The starting design is a 91-residue minibinder modelled against elongation factor 1-beta from the Asgard group.

Target sequence: MTMIVGTYKVLPEDPEIKPELLKERIVEKLPEDMKLKASGERPIAFGLVALVVDIHFPEEDGKQDELEEILSTIEGVSEVEALQLFRL

Starting design: MPELRAIARRVRRALRRYPKLRRFYRRAMEREFRKFAAAGRIPTNAELRRFLQDHVEFLEELMPEPGRAQLIREVRADFARAIKNNRGGNQ

The two are predicted to dock like this:
């Protein structure tokens, strides 16, 4: 079974939304076959801080689309961008 | 400051196709405008240079091509004019 590591930049809708809250919401919504393995913060501009996450998921049809849908529908998320994808 | 508000309008217009990004930008700039209004002053040149850097970083990180490079060039020109116009007032 081959796993993918996706690095995603997750932008909050509002400068007041803390990256830690988004991280908690992501962990709550990830299905069992996807794991948040690392996270960091990236200052953007205007006091905004984006959350950057490394998520492991199976290399299977539809799994990347599923992950991106999950991330983009997290409450308080305005933008999701895949920064890097690679096979483990 | 009228120049900074004009710059914000240009950026908001360029972001029409990205409504979440546009909304975020609008809220961020409204916060900045409220800070200066509460302090009863306008930005200094150092603060205008910081706003320019924030705009460039914001657009480079979040706005997709096409159009990003052109908008960044326009924003740099706008801030250069704003700083020039602000020089004698030390504002």
């Amino acid at each position: 079974m081959t796993m993918i590591v996706g690095t995603y930049k997750v932008l909050p809708e509002d400068p007041e939304i803390k990256p830690e809250l988004l991280k908690e919401r992501i962990v709550e919504k990830l299905p069992e076959d996807m794991k948040l393995k690392a996270s960091g913060e990236r200052p953007i501009a205007f006091g905004l801080v984006a959350l950057v996450v490394d998520i492991h998921f199976p290399e299977e049809d539809g799994k990347q689309d599923e992950l991106e849908e999950i991330l983009s529908t997290i409450e308080g998320v305005s933008e999701v961008e895949a920064l890097q994808l690679f096979r483990l | 400051m009228p120049e900074l508000r004009a710059i914000a309008r240009r950026v908001r217009r360029a972001l029409r196709r990205y409504p979440k990004l546009r909304r975020f930008y609008r809220r961020a700039m409204e916060r900045e405008f409220r800070k200066f209004a509460a302090a009863g002053r306008i930005p200094t040149n150092a603060e205008l240079r910081r706003f320019l850097q924030d705009h460039v970083e914001f657009l480079e990180e979040l706005m997709p091509e096409p159009g990003r490079a052109q908008l960044i060039r326009e924003v740099r020109a706008d801030f250069a004019r704003a700083i020039k116009n602000n020089r004698g007032g030390n504002q």

All structures and binding effects described here are computed, and only experiments could confirm them.

The binder meets the target with its second and third helices. Its Tyr25, Ala28 and Met29 (helix 2) and Asp54, His55 and Phe58 (helix 3) gather around Phe46, in a target loop. Helix 2 also lies against the target loop carrying Asp14 and Pro15, while helix 3 reaches the target's strands through Glu61 and Leu62. Each mutant is made from the best design so far and compared with it.

## Mutant 1: K20E

Lys20, in binder helix 2, rests against target Ser78, and K20E reverses its charge. The computed verdict is that the substitution is detrimental. No reliable pose emerges, so the reason is uncertain, but a glutamate may be unwelcome near the target's acidic Glu79. Lys20 stays.

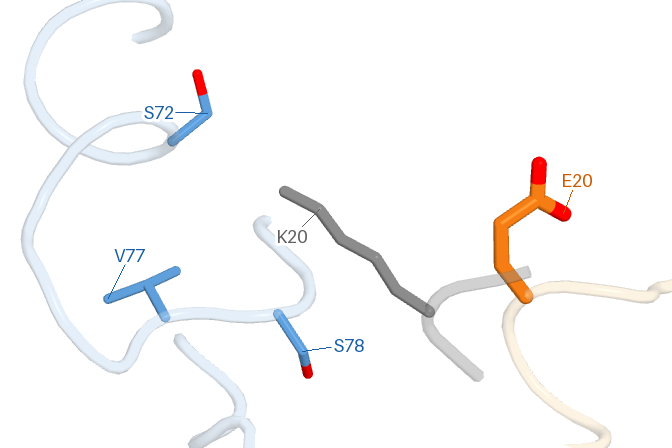
K20E laid onto the earlier design's pose near target Val77 and Ser78, with the old side chain gray, the new one orange and target residues blue. Throughout, dashed lines are the polar contacts of just the one model drawn; only those that persist from model to model count as bonds in the text.

## Mutant 2: D54M/E61Y

In binder helix 3, Asp54 touches target Ala45 and Phe46 and hydrogen-bonds to the Phe46 backbone. Glu61 forms salt bridges with target Lys9 and Arg42, makes a backbone hydrogen bond to Lys9 and touches Ile44. D54M/E61Y is predicted to destabilize the complex. The mutant cannot be placed with confidence. Losing both carboxylates probably costs polar contacts, though neither substitution can be blamed alone, and both are dropped.

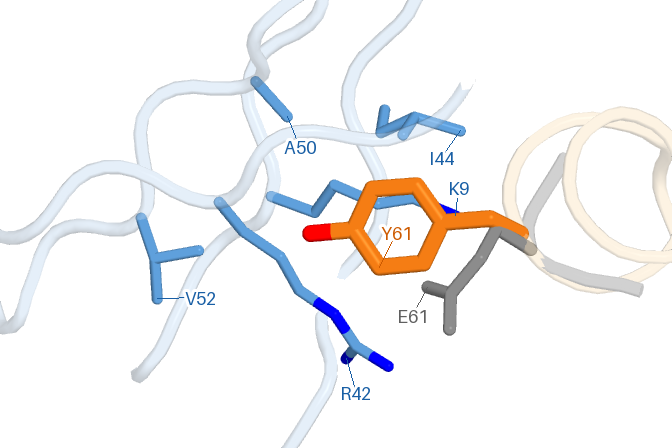
E61Y with target Lys9, Arg42 and Ile44.

## Mutant 3: F24G

Phe24, in binder helix 2, lies against target Pro15 and Leu48. With F24G, the target is expected to find the binder a looser partner. The pose is uncertain, but glycine has no side chain to cover these nonpolar residues and may also loosen the helix. The substitution is set aside.

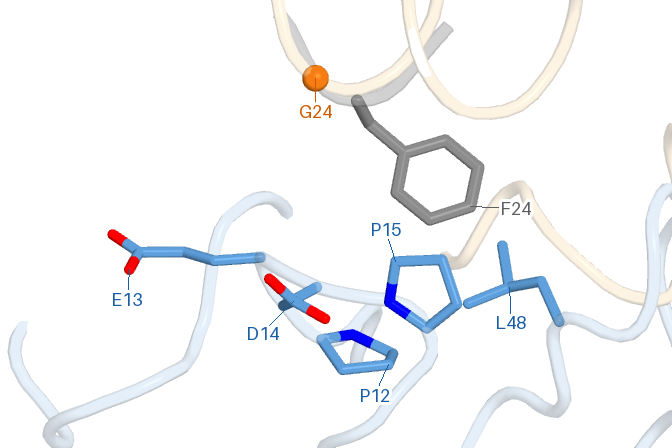
F24G laid onto the earlier design's pose, with target Asp14, Pro15 and Leu48.

## Mutant 4: R31I/F51Y

Binder Arg31, in helix 2, touches target Pro15, while Phe51, in helix 3, has no lasting contact with the target. Once R31I/F51Y is introduced, the binder is predicted to bind more tightly.

Ile31 still meets Pro15, and Tyr51 makes no steady contact. Binder Arg27 gains contact with target Pro15 and a salt bridge to Glu16, and binder Lys20 hydrogen-bonds to the backbone of target Ser78. Isoleucine may suit the nonpolar proline ring and let Arg27 settle beside it, but the two substitutions cannot be separated. Both are carried forward.

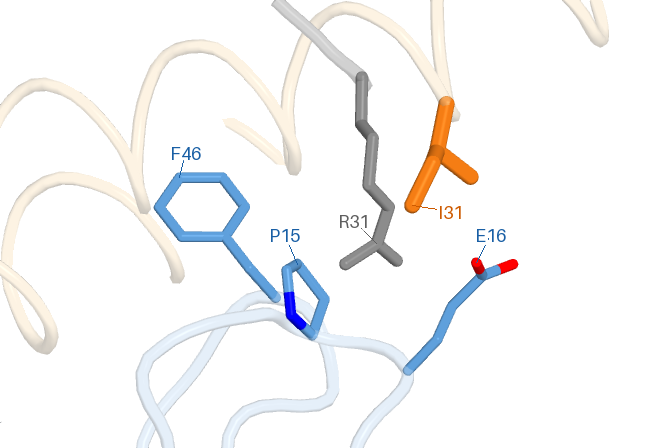
R31I with target Pro15, Glu16 and Phe46.

## Mutant 5: A28L/E57M

Binder Ala28 sits against target Phe46, and Glu57, in helix 3, grazes target Ile44 and Ala45. In the A28L/E57M mutant, the modelled interaction is greatly weakened, and no dependable pose is found. Leucine may crowd Phe46, although the methionine could also contribute. Neither is kept.

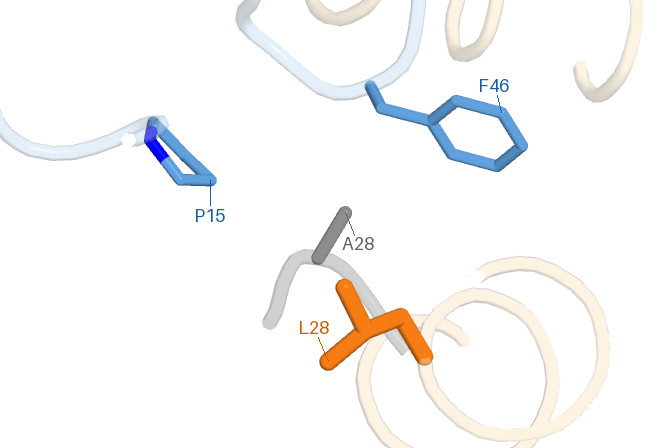
A28L laid onto the earlier design's pose, with target Pro15 and Phe46.

## Mutant 6: Y25L

Tyr25 is one of the binder's helix 2 residues around target Phe46. According to the prediction, Y25L binds far worse than the best design so far. Its placement is unclear, but leucine plausibly lacks the reach and flat aromatic face that tyrosine offers the target's ring. Tyr25 stays.

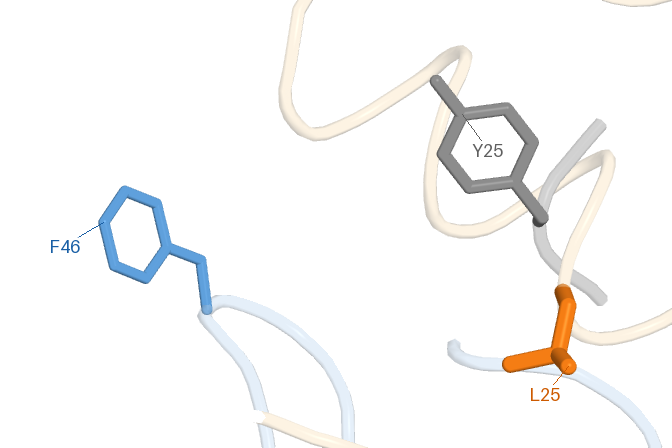
Y25L with target Phe46.

## Mutant 7: E57N

Binder Glu57 only brushes target Ile44 and Ala45, and E57N makes it shorter and neutral. The computed verdict is beneficial.

Asn57 touches the same pair just as lightly. Binder Asp54 recovers the hydrogen bond to the target's Phe46 backbone seen at the start, while binder Lys20 loses its hold on target Ser78, and Leu62 its contact with target Leu11. A shorter polar side chain may let helix 3 sit better beside Phe46, though this mixed exchange does not clearly explain the gain. E57N is carried forward.

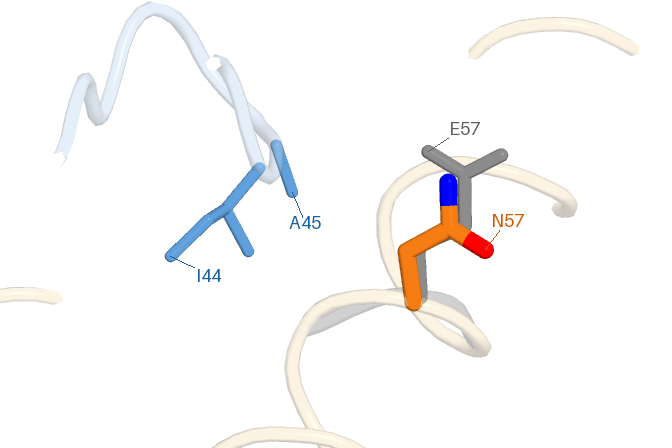
E57N with target Ile44 and Ala45.

## Mutant 8: F24L

In the best design so far, Phe24 contacts target Glu13, Asp14, Pro15 and Leu48. F24L is predicted to stabilize the complex.

Leu24 exchanges Glu13 for target Leu11 and keeps the others. Across the binder, Tyr51 now reaches target Phe46, Phe58 meets target Ala45, and Leu62 returns to Leu11. Unlike glycine, leucine still supplies a nonpolar surface, and being smaller than phenylalanine it may let both helices fit more closely. F24L is carried forward.

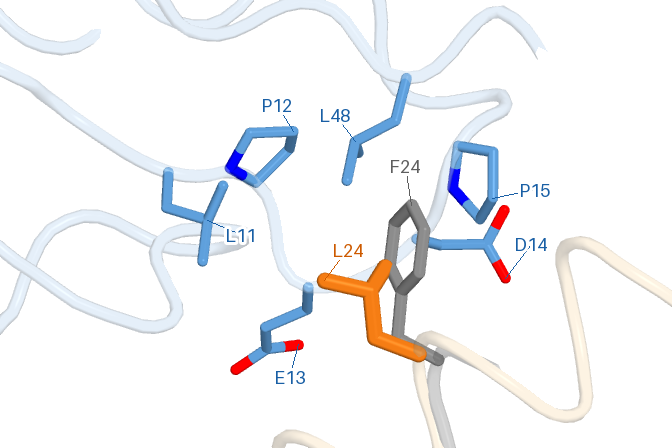
F24L with target Leu11, Asp14, Pro15 and Leu48.

## Mutant 9: I42P

Ile42 lies in a binder loop and has no persistent contact with the target. If I42P is built in, the target is expected to find an essentially unchanged partner. Pro42 makes no steady contact either, and the loop presumably accommodates its restricted backbone. Ile42 is retained.

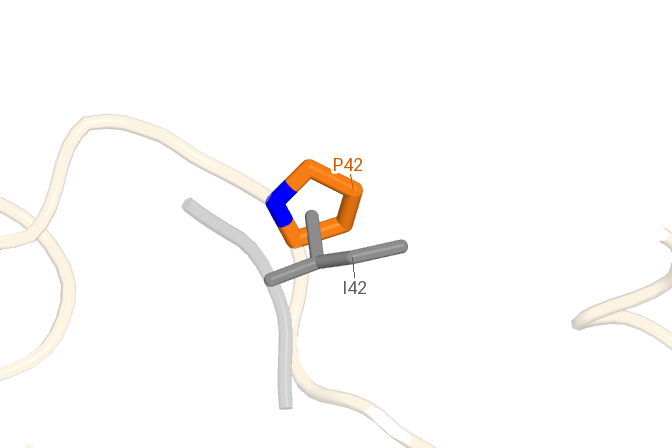
I42P, with no target residue close enough to be drawn.

## Mutant 10: I31Y/N57W

Binder Ile31 now rests on target Pro15 and Glu16, and Asn57 skims target Ile44 and Ala45. With I31Y/N57W in place, the binder is predicted to bind much more loosely.

Both new residues keep the same partners, but binder Leu24 loses target Asp14 and Pro15, and Arg27 loses its salt bridge to target Glu16. The added bulk at either position may lever helix 2 away from that loop. The pair is dropped.

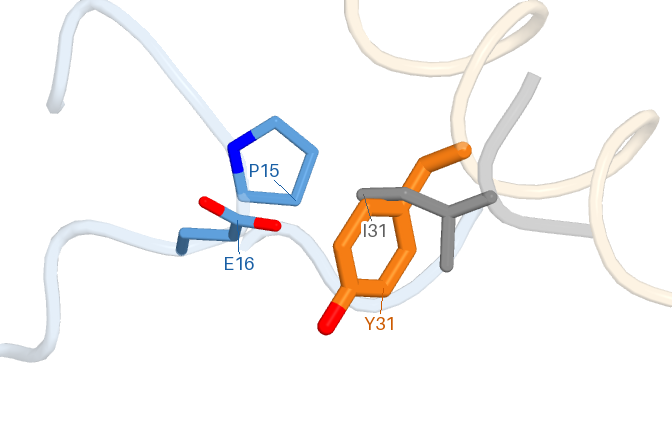
I31Y with target Pro15 and Glu16.

## Mutant 11: L24H

Binder Leu24 nestles among target Leu11, Asp14, Pro15 and Leu48. In the L24H mutant, the computed interaction is much weaker.

His24 touches target Glu13 and hydrogen-bonds to its backbone, but keeps only Leu48 of the former partners. Binder Ile31, Tyr51 and Phe58 lose contact with target Glu16, Phe46 and Leu48, respectively. The hydrogen bond apparently cannot repay the lost nonpolar packing, and Leu24 stays.

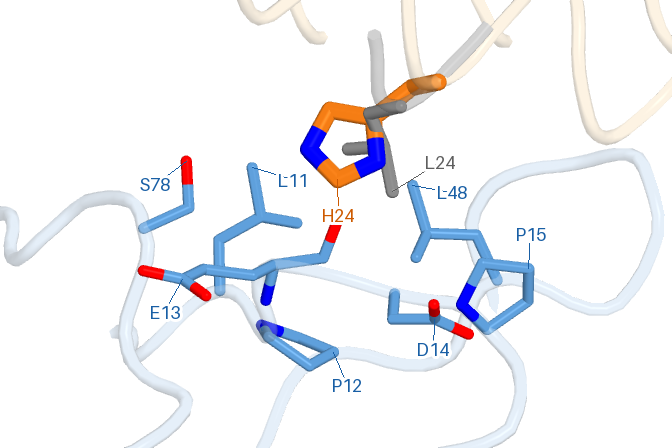
L24H with target Leu11, Glu13, Pro15 and Leu48.

## Mutant 12: A28W

Binder Ala28 offers target Phe46 just a methyl group. The prediction has A28W binding far worse than the best design so far. Trp28 reaches target Ala45 as well as Phe46, but binder Phe58 loses Phe46. As may have happened with leucine, the larger side chain seems to take up room that the target's ring needs. Ala28 stays.

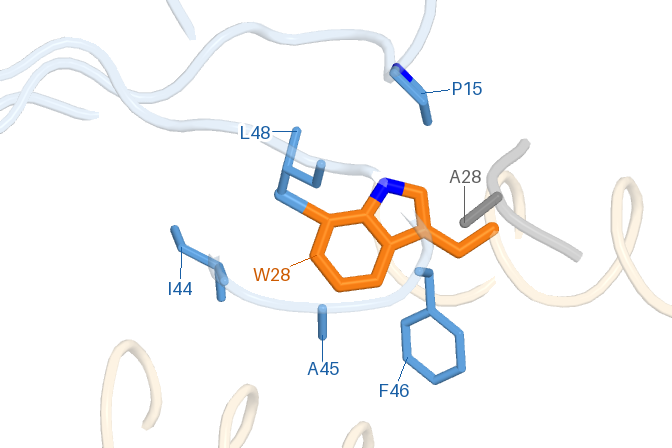
A28W with target Ala45, Phe46 and Leu48.

## Mutant 13: Y51W/D54W

Binder Tyr51 and Asp54 both touch target Phe46, and Asp54 also bonds to its backbone and meets target Ala45. The computed verdict on Y51W/D54W is strongly detrimental.

Trp51 has no steady contact, Trp54 keeps the packing without the hydrogen bond, and binder Phe58 parts from Phe46. Crowding, the missing bond or both could be responsible. Neither substitution is kept.

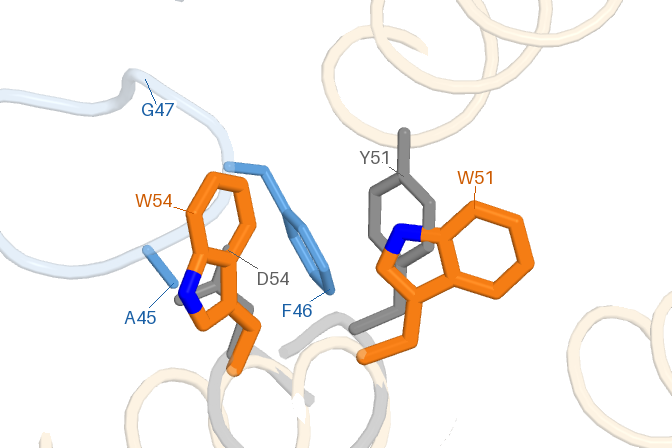
Y51W and D54W with target Ala45, Phe46 and Gly47.

## Mutant 14: N57V

Binder Asn57 makes only glancing contact with target Ile44 and Ala45. N57V is predicted to destabilize the complex severely. There is no trustworthy pose, and such light contacts do not explain so large a loss. Valine, nonpolar and branched close to the backbone, may fit this helix position poorly. Asn57 stays.

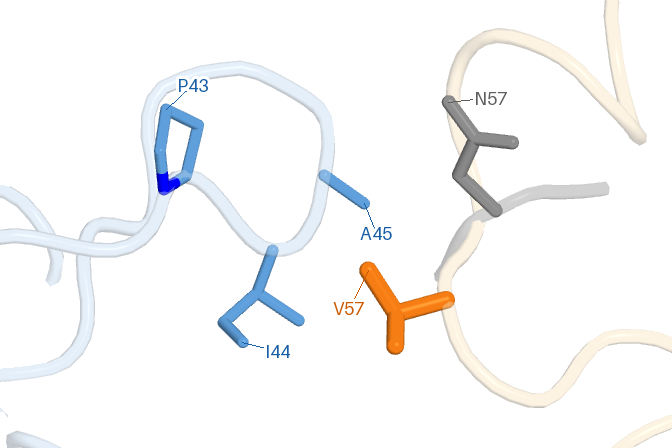
N57V with target Pro43, Ile44 and Ala45.

## Mutant 15: N57D

N57D gives the same binder residue, still at the edge of target Ile44 and Ala45, a negative charge with little change in shape. Once it is made, the binder is expected to bind about as before. Asp57 grazes the same pair, suggesting that a short polar side chain matters more here than charge. Asn57 is retained.

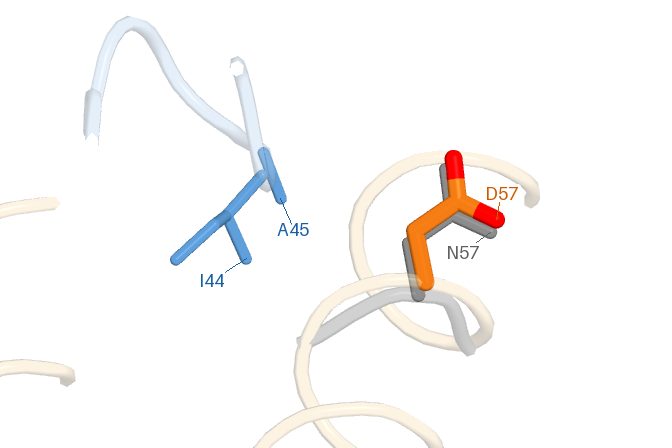
N57D with target Ile44 and Ala45.

## Mutant 16: D54G/H55L

Binder Asp54 touches target Ala45 and Phe46 and bonds to the latter's backbone, while neighbouring His55 also lies against Phe46. In the D54G/H55L mutant, the modelled interaction is weakened.

Both new residues scarcely reach the target. Binder Tyr25 and Phe58 lose Phe46, and Phe58 also loses Ala45, although Glu61 gains a backbone hydrogen bond to target Lys9. Together the substitutions appear to loosen the pocket around Phe46, and they are discarded.

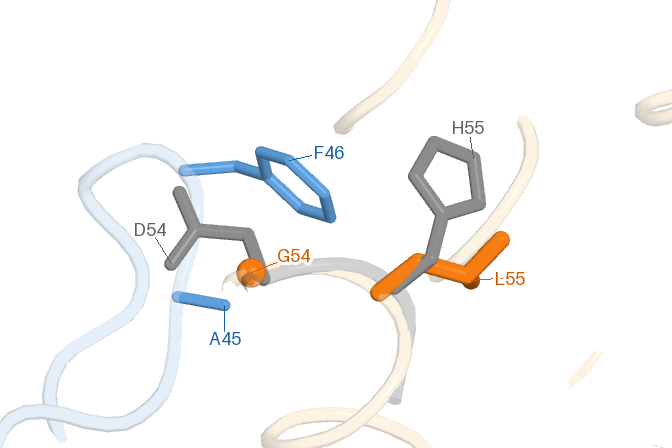
D54G and H55L with target Ala45 and Phe46.

## Mutant 17: K20Q/E61Q

Binder Lys20 now only brushes target Ser78 and Glu79, while Glu61 pairs with target Lys9 and Arg42 and touches Ile44. According to the prediction, K20Q/E61Q binds worse than the best design so far.

Gln20 remains marginal. Gln61 keeps Ile44 and makes a backbone hydrogen bond to Lys9, but the salt bridges are gone. Their loss is a likely cause, though K20Q may contribute. Neither substitution is kept.

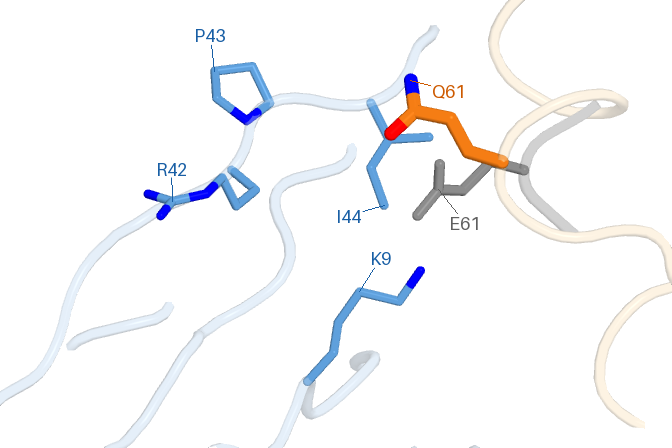
E61Q with target Lys9, Arg42 and Ile44.

## What the target wants

The best design overall carries F24L/R31I/F51Y/E57N. It is predicted to bind far better than the starting design, and its interface is modelled with confidence.

Final design: MPELRAIARRVRRALRRYPKLRRLYRRAMEIEFRKFAAAGRIPTNAELRRYLQDHVNFLEELMPEPGRAQLIREVRADFARAIKNNRGGNQ

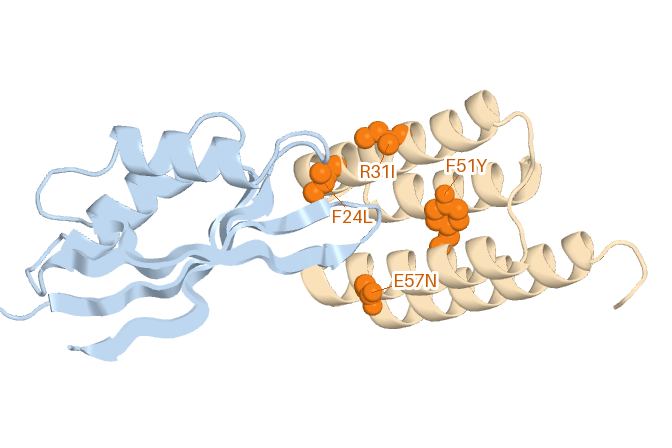
The final complex, with the target pale blue, the binder pale orange and the side chains that differ from the start as orange spheres.

The predictions favor a close-fitting pocket for target Phe46, built from binder Tyr25, Ala28, Met29, Tyr51, Asp54, His55 and Phe58. They prefer an aromatic ring at 25, a small residue at 28, and an aspartate at 54 that can hydrogen-bond to the target's backbone.

Along the target loop around Pro15, they favor medium-sized aliphatic side chains: leucine at binder position 24 and, less certainly because it was never changed alone, isoleucine at 31. Complementary charges flank this packing, with binder Arg27 facing target Asp14 and Glu16, and binder Glu61 facing target Lys9 and Arg42. Binder Leu62 covers target Leu11. Position 57 does best with a short polar residue, asparagine or aspartate, even though it hardly touches the target.

The predictions argue against bulky additions around Phe46, glycine or histidine at 24, valine at 57, glutamate at 20, and combinations that remove the carboxylate at 54 or 61.